# Designing a minibinder for Stage II sporulation protein E

The target is Stage II sporulation protein E from Chloroflexota, possibly a single domain of it.

Target sequence: MAALRHGIAHRPKRGEQVSGDAYVIAEADGAVTIGLVDGLGSGEAAAEASRRAVRCITLNSTADLRELVTRCHEELRGTRGAVMALLRINPKAETVSFVGVGNIGIYAWSAEPIRPVSRGGIVGHYRLPALREFTYHYTPGDLFVLYSDGVADGLIADKDLPALGRIDPQAMADIIAQRYGVEHDDVTVITVC

Starting binder: SKKLSEEEKELVVKAYKILNKLIHKIFEDLLDKFDIEDKSILEKMYDSIPDKLEEEFEEYMKR

The two are predicted to dock like this:
């Protein structure tokens, strides 16, 4: 069984020293959990929210995805909050699961239709909305991208990306950030194949 | 009712994502521009609009 590979492109907006985005890739119990967190606002306050969320996800990485978001919601109280997306791939179980709150982008180039969507809301602020976990059949070779809102959705129509990503996820992530990332926002791209 | 093709389902997903991004942007701007002392208004807005949008999305995807 081939191990999952990933690529990460990650940089702050122009004029900032830290990104308000954070990410995590955690392996546990034969599954890989990928998280992308975008703290609301900019600079250090946003970065603190996203770091707290990533720490929570890391420390609880075997919990159900909805439970992870619920725990993050409590950990982010007192911050401006964050949006996040969690993707869990279990190659042996042939499953992929997703939970998203807010506007983190997700797309799949997959053998079977995989079309998860995020629920509106902000983690750590107000009442956490009802969460929906999407679960799909995973096929080896399925390719996923998670991206923060500093990345334009035009990447989905770029016909060259899927073939590249299946060979070199890091190169795919770098090209997405270069072509579709905007200077006035934090950029994070995570590719997984 | 008529069953949606896979292409039509892709369009519904795209529309949902655009609307969700717009709603989030408006909410984030309101949060930034107001010193929030009456959270009940923002809570009602962010609870009801995304819930309704998700309900309609799920109904379309079942077709």
């Amino acid at each position: 069984m081939a191990a999952l590979r990933h690529g990460i492109a990650h940089r702050p907006k122009r004029g900032e020293q830290v990104s308000g985005d954070a990410y995590v890739i955690a392996e546990a119990d034969g599954a890989v959990t990928i998280g992308l967190v975008d703290g609301l606002g900019s600079g250090e306050a946003a970065a603190e929210a996203s770091r707290r969320a990533v720490r929570c996800i890391t420390l609880n990485s075997t919990a159900d995805l909805r439970e992870l978001v619920t725990r993050c919601h409590e950990e982010l109280r007192g911050t401006r909050g964050a949006v996040m997306a969690l993707l869990r791939i279990n190659p042996k179980a042939e499953t992929v699961s997703f939970v998203g709150v807010g506007n983190i982008g997700i797309y799949a180039w997959s053998a079977e239709p995989i079309r998860p969507v995020s629920r509106g809301g902000i983690v750590g602020h107000y009442r956490l909305p009802a969460l929906r976990e999407f679960t799909y059949h995973y096929t080896p070779g399925d390719l996923f991208v998670l991206y923060s809102d500093g990345v334009a959705d035009g990447l989905i129509a770029d016909k060259d990306l899927p073939a590249l990503g299946r060979i070199d996820p890091q190169a795919m992530a770098d090209i997405i950030a270069q072509r579709y990332g905007v200077e006035h926002d934090d950029v994070t791209v995570i590719t997984v194949c | 009712s008529k069953k949606l093709s896979e292409e039509e389902k892709e369009l519904v997903v795209k529309a949902y994502k655009i609307l969700n991004k717009l709603i989030h942007k408006i909410f984030e701007d309101l949060l930034d521009k107001f010193d929030i002392e009456d959270k009940s208004i923002l809570e009602k807005m962010y609870d009801s609009i995304p819930d309704k949008l998700e309900e309609e999305f799920e109904e379309y995807m079942k077709r």

All structures and outcomes below are computed predictions, and none has been checked by experiment.

## Step 1: D47Y

What happens when D47, on the binder's second helix, trades its salt bridge with target R127 for a tyrosine ring?

Predicted binding is essentially unchanged, so the starting design remains the reference, the best design so far. Y47 rests against target G121 and R127 and hydrogen-bonds to the I122 backbone. These gains may only repay the lost charge pair.

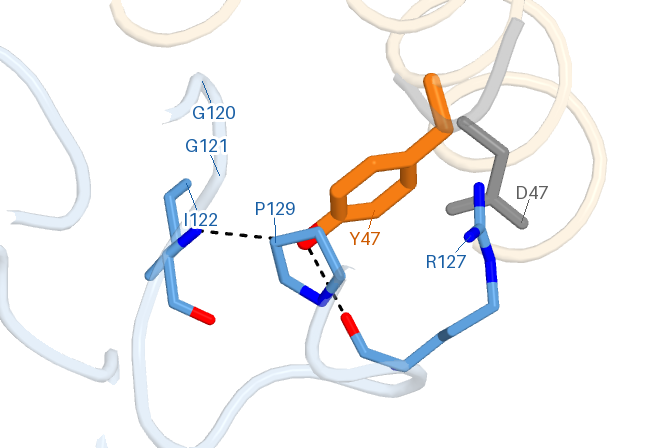
D47Y near target G121, I122 and R127, with the old side chain gray, the new one orange and target residues blue. The close-ups each come from a single predicted structure, whose polar contacts are dashed; the description keeps to bonds found in a majority of the models.

## Step 2: K17H/D47Y

What if the same tyrosine comes with K17H on the binder's first helix, where K17 touches target V117 and hydrogen-bonds to the I106 backbone?

Again the modelled binding holds level, and the reference stays. H17 exchanges those contacts for a hydrogen bond to target D153, while Y47 also reaches target Y126. Elsewhere, binder E54 gains a salt bridge and E6 loses one, so the changes may roughly cancel.

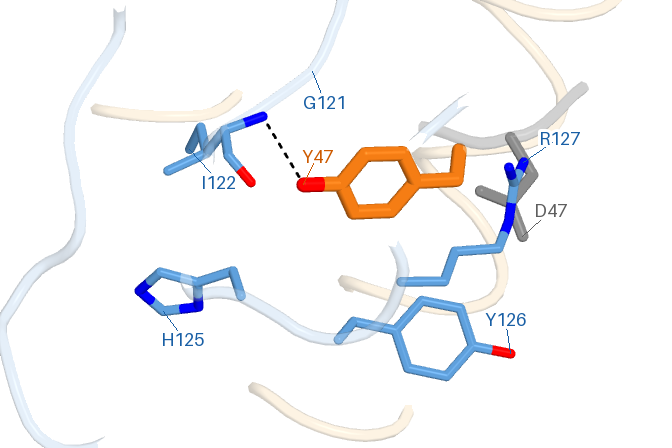
D47Y beside target G121, I122, Y126 and R127.

## Step 3: E10D

Binder E10, on the first helix, forms a salt bridge with target R115. Does shortening it by one carbon matter?

This variant is predicted to bind more tightly and becomes the reference. D10 keeps the bridge, and binder K9 now lies against the same arginine. Binder Y46 gains target H125, though binder K17 leaves target V117. The shorter acid may hold the arginine in a more favorable position.

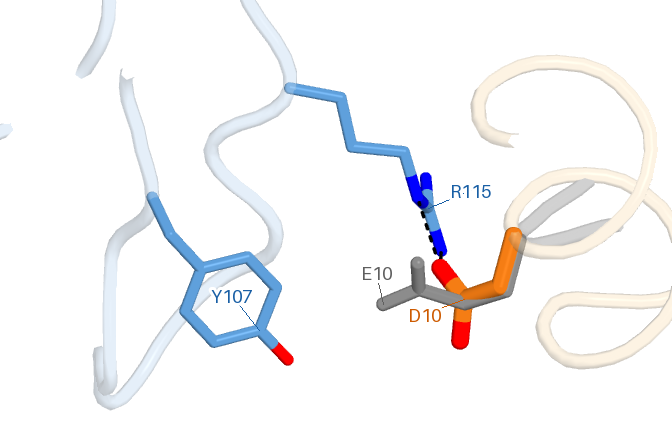
E10D with target Y107 and R115.

## Step 4: D10S

How does a small, neutral serine compare with binder D10, the charge partner of target R115?

The design is expected to bind more weakly, so D10 stays. S10 only grazes the arginine, and binder K9 loses its packing there. A hydroxyl apparently cannot stand in for the negative charge.

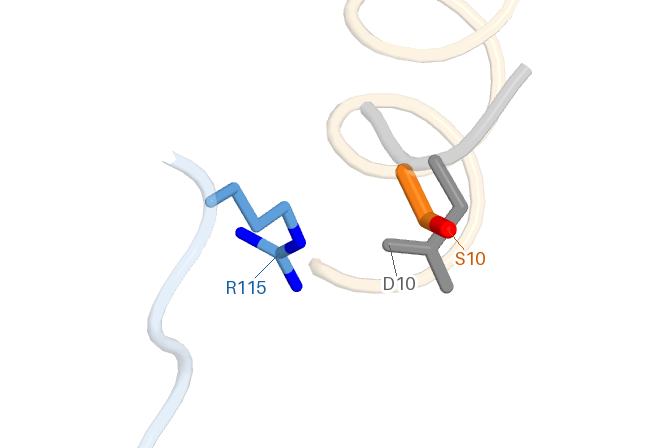
D10S next to target R115.

## Step 5: E43I/D47Y/E54F

What follows when three acids on the binder's second helix become hydrophobic or aromatic? In the reference, E43 brushes target Y126, D47 brushes target Y126 and R127, and E54 rests on target R119.

Together they yield a design predicted to bind more tightly, and all three carry forward. I43 sits against target H125 and Y126. Y47 contacts target G121, Y126 and R127 and hydrogen-bonds to the I122 and H125 backbones. F54 nestles among target V117, R119, R132 and F134.

Despite its arginines, this surface seems to suit nonpolar groups, which can lie along arginine side chains and aromatic rings. D47Y alone made little difference earlier, but no single substitution can be credited here.

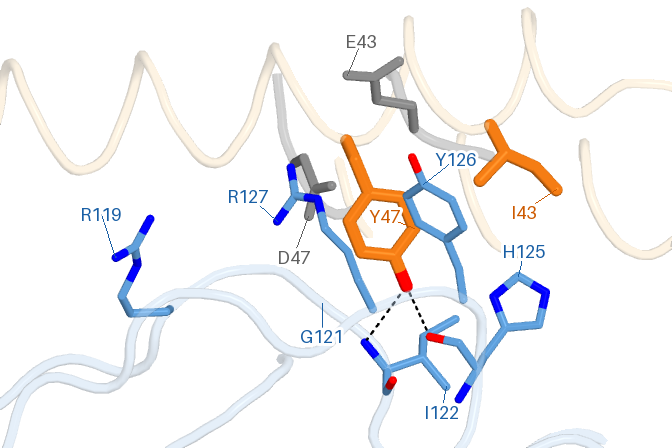
D47Y and E43I against target G121, I122, H125, Y126 and R127.

## Step 6: K9F

Binder K9 lies against target R115, putting two positive charges close together. What does an uncharged phenylalanine do there?

K9F is predicted to bind more weakly and is dropped. F9 still touches the arginine, but binder E6 loses its backbone hydrogen bond with it. That loss may outweigh any relief from repulsion.

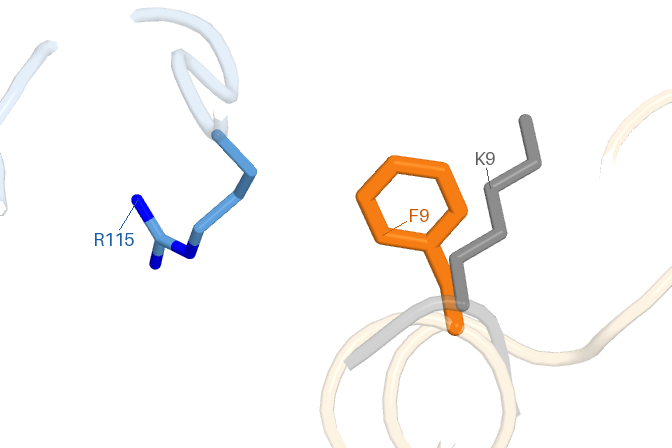
K9F alongside target R115.

## Step 7: V13Q/K17P/E58K

How does the binder respond to glutamine and proline in its first helix and lysine in its second? V13 touches target R115, K17 contacts target I106 and V117, and E58 pairs with target R132.

The variant is predicted to bind far more weakly, and the reference stands. Its placement is too uncertain for contacts to be read. Proline could disrupt the helix, lysine could repel target R132, and glutamine could spoil a nonpolar contact, but these possibilities cannot be separated.

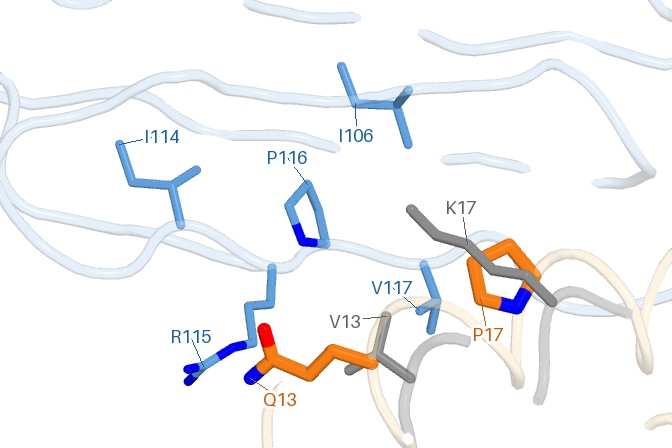
K17P and V13Q overlaid on the reference pose, near target I106, R115 and V117.

## Step 8: H24Q

Binder H24, on the first helix, leans on target N103. What changes with glutamine?

Computed binding hardly moves, and the substitution is not kept. Q24 touches target G102 and N103 and hydrogen-bonds to the G121 backbone. The new bond may merely offset the cost of taking a polar group out of water.

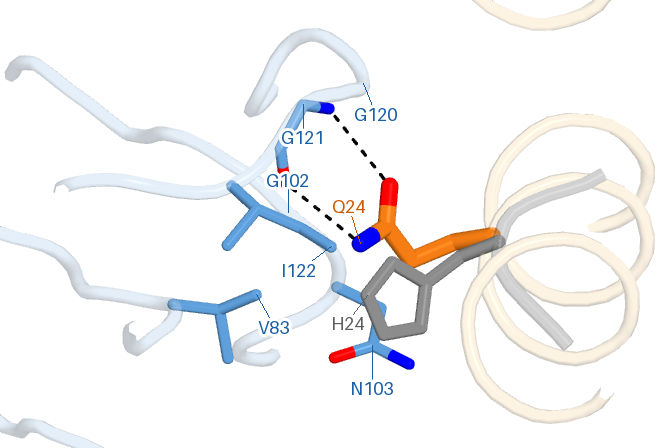
H24Q among target G102, N103 and G121.

## Step 9: D10T/Y16F/L31V

What is the effect of these three first-helix substitutions? Binder D10 pairs with target R115, Y16 touches target V117 and hydrogen-bonds to the S118 backbone, and binder L31 meets target H125.

The resulting design is expected to bind much more weakly and is set aside. T10 offers the arginine a hydrogen bond in place of a salt bridge. F16 keeps its packing but lacks the hydroxyl for the backbone bond, and V31 makes no lasting contact. The lost charge echoes D10S, though all three losses may contribute.

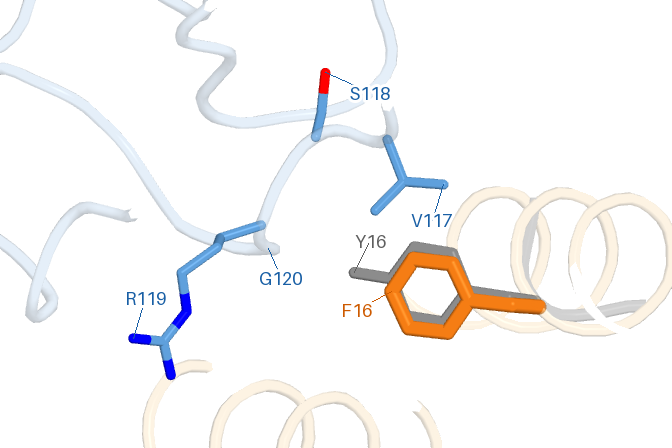
Y16F by target V117 and S118.

## Step 10: D32E/Y47P

Binder D32 pairs with target R80, while binder Y47 lies along the target loop from G121 to R127. How do a longer acid and a proline fare?

With both, the design is predicted to bind more weakly, so neither is retained. E32 preserves the salt bridge, but P47 touches only target R127 and loses the tyrosine's hydrogen bonds. Proline is the likelier cause, since it removes the aromatic ring and may also distort the helix.

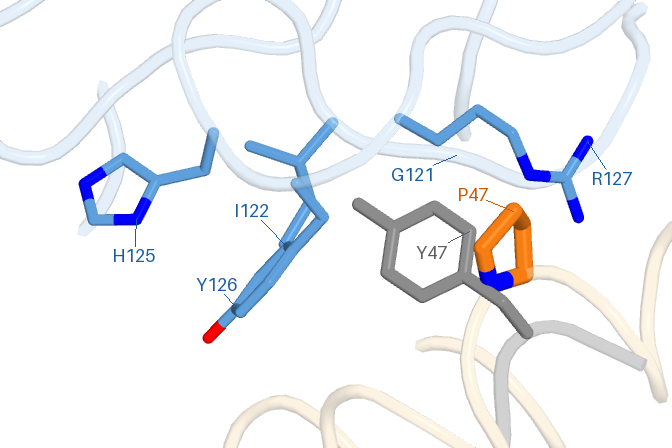
Y47P facing target G121, I122, H125, Y126 and R127.

## Step 11: E6D/K21V/H24E

What comes of shortening binder E6, making K21 nonpolar and making H24 acidic? The first two form salt bridges with target R115 and D153 respectively, and the third touches target N103.

This combination is modelled as binding far more weakly and is discarded. D6 keeps its interactions, but V21 loses the salt bridge, and both V21 and E24 only skim target N103. Binder N20 also loses its hydrogen bond to target G102. Removing a positive charge and adding a negative one probably suits the area around target D153 poorly.

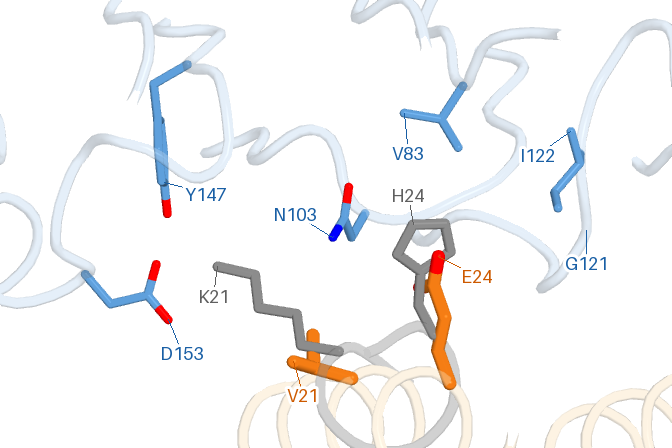
H24E and K21V near target V83, N103 and D153.

## Step 12: E6K/F27R/L31V

How do two new positive charges and a smaller side chain affect the first helix? Binder E6, F27 and L31 contact target R115, I122 and H125 respectively.

The reference remains, as this variant is predicted to bind much more weakly. All three new residues make only glancing contacts, and target R115 loses its salt bridges to binder positions 6 and 10. Charge reversal is a plausible cause, although lost hydrophobic packing may matter too.

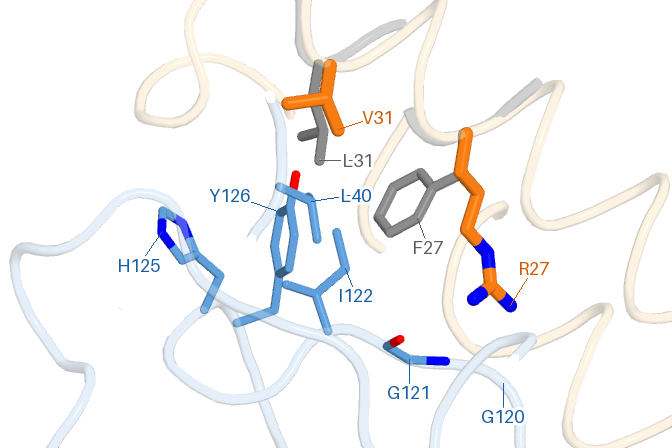
L31V and F27R with target G120, G121, I122 and H125.

## Step 13: H24F/P50A

Binder H24 touches target N103, and binder P50, within the second helix, sits on target G120. What do phenylalanine and alanine bring?

The pair is predicted to make the design bind more tightly, giving a new reference. F24 reaches target V83 as well as N103. A50 stays on target G120, while binder Y46 and Y47 gain hydrogen bonds to the backbones of target G121 and R127 respectively. Extra nonpolar burial, a more regular helix, or both could be responsible.

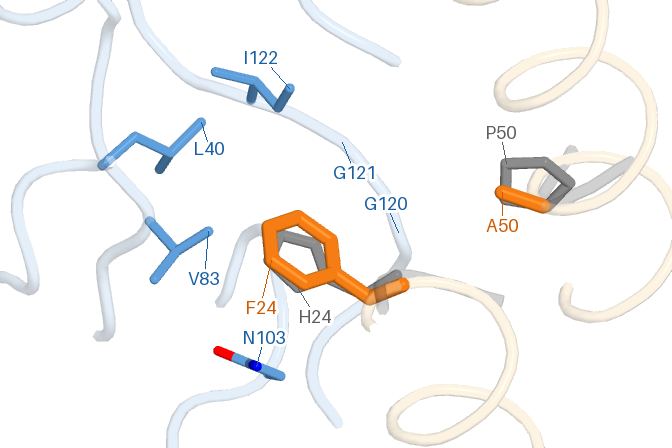
H24F and P50A beside target V83, N103 and G120.

## Step 14: K25R/F57Y

Do two conservative substitutions register when binder K25 has no stable target contact and binder F57 touches target V117?

Predicted binding is about the same, and neither is adopted. R25 still finds no steady partner, and Y57 keeps the valine contact, though binder F54 loses its own. The added hydroxyl seems to offer little.

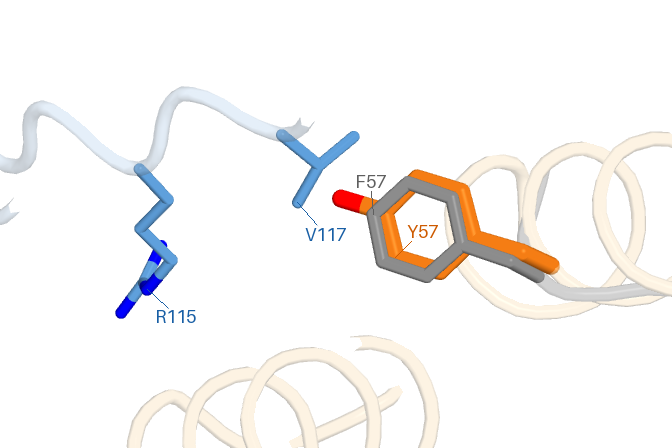
F57Y near target R115 and V117.

## Step 15: K21R/F34V

Binder K21 pairs with target D153, whereas F34 sits in a binder loop with no persistent target contact. What happens with arginine and valine?

No clear shift in binding is predicted, leaving the reference in place. R21 keeps the salt bridge, adds packing against target Y147, D149 and D153, and hydrogen-bonds to the N103 and V151 backbones. Binder V34 remains unengaged. The contacts do not explain why this richer network brings no gain.

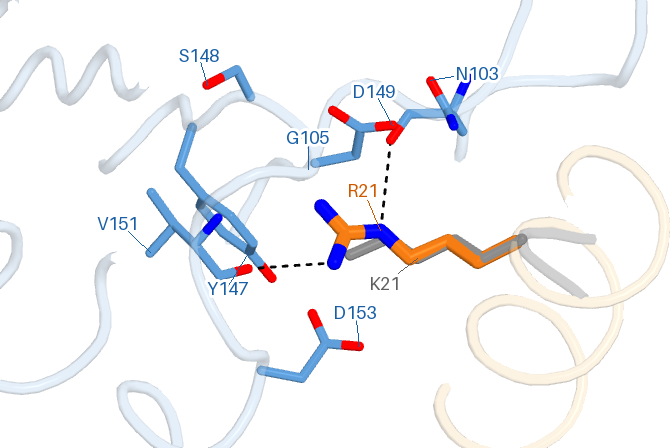
K21R among target N103, Y147, D149, V151 and D153.

## Step 16: A50V

Binder A50 rests on target G120. How does a bulkier valine compare?

The two are expected to bind similarly, so alanine stays. V50 touches the same glycine, while binder Y46 loses its contact there, suggesting that the extra bulk only redistributes the packing.

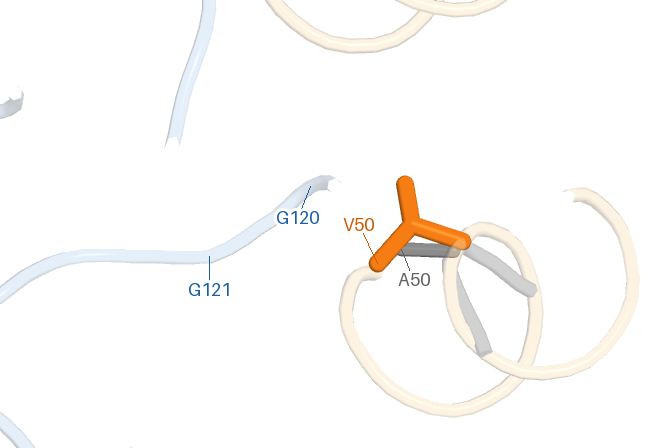
A50V over target G120 and G121.

## The resulting design

The best design overall comes from step 13. It carries E10D/H24F/E43I/D47Y/P50A/E54F and is predicted to bind far more tightly than the start, with a confidently modelled interface.

Final binder: SKKLSEEEKDLVVKAYKILNKLIFKIFEDLLDKFDIEDKSILIKMYYSIADKLFEEFEEYMKR

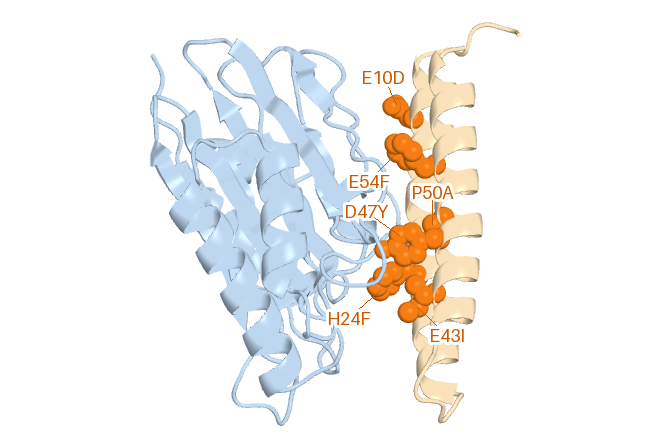
The final complex, with the target pale blue, the binder pale orange and substituted side chains as orange spheres.

## What this target wants from a binder

On the binder's first helix, the predictions favor acids at 6 and 10 around target R115, with aspartate preferred at 10 and lysine preferred to phenylalanine at 9. Binder V13, Y16, K17 and N20 supply packing and hydrogen bonds to the target backbone. A positive residue at 21 appears to suit target D153, and phenylalanine at 24 fits against target V83 and N103.

On the second helix, they favor I43, Y46, Y47 and a small nonpolar residue at 50 along the target's G120 to R127 loop. Aromatic rings at 54 and 57 cover target V117, while acids at 51 and 58 pair with nearby target arginines. The gains on this helix and at 24 come from combined substitutions, so their individual shares are uncertain.

The predictions argue against neutralizing position 10. Less directly, they also discourage proline at 17 or 47, positive charge at 6 or 58, an acid at 24, and removing the hydroxyl of Y16. Added contacts alone do not guarantee tighter predicted binding.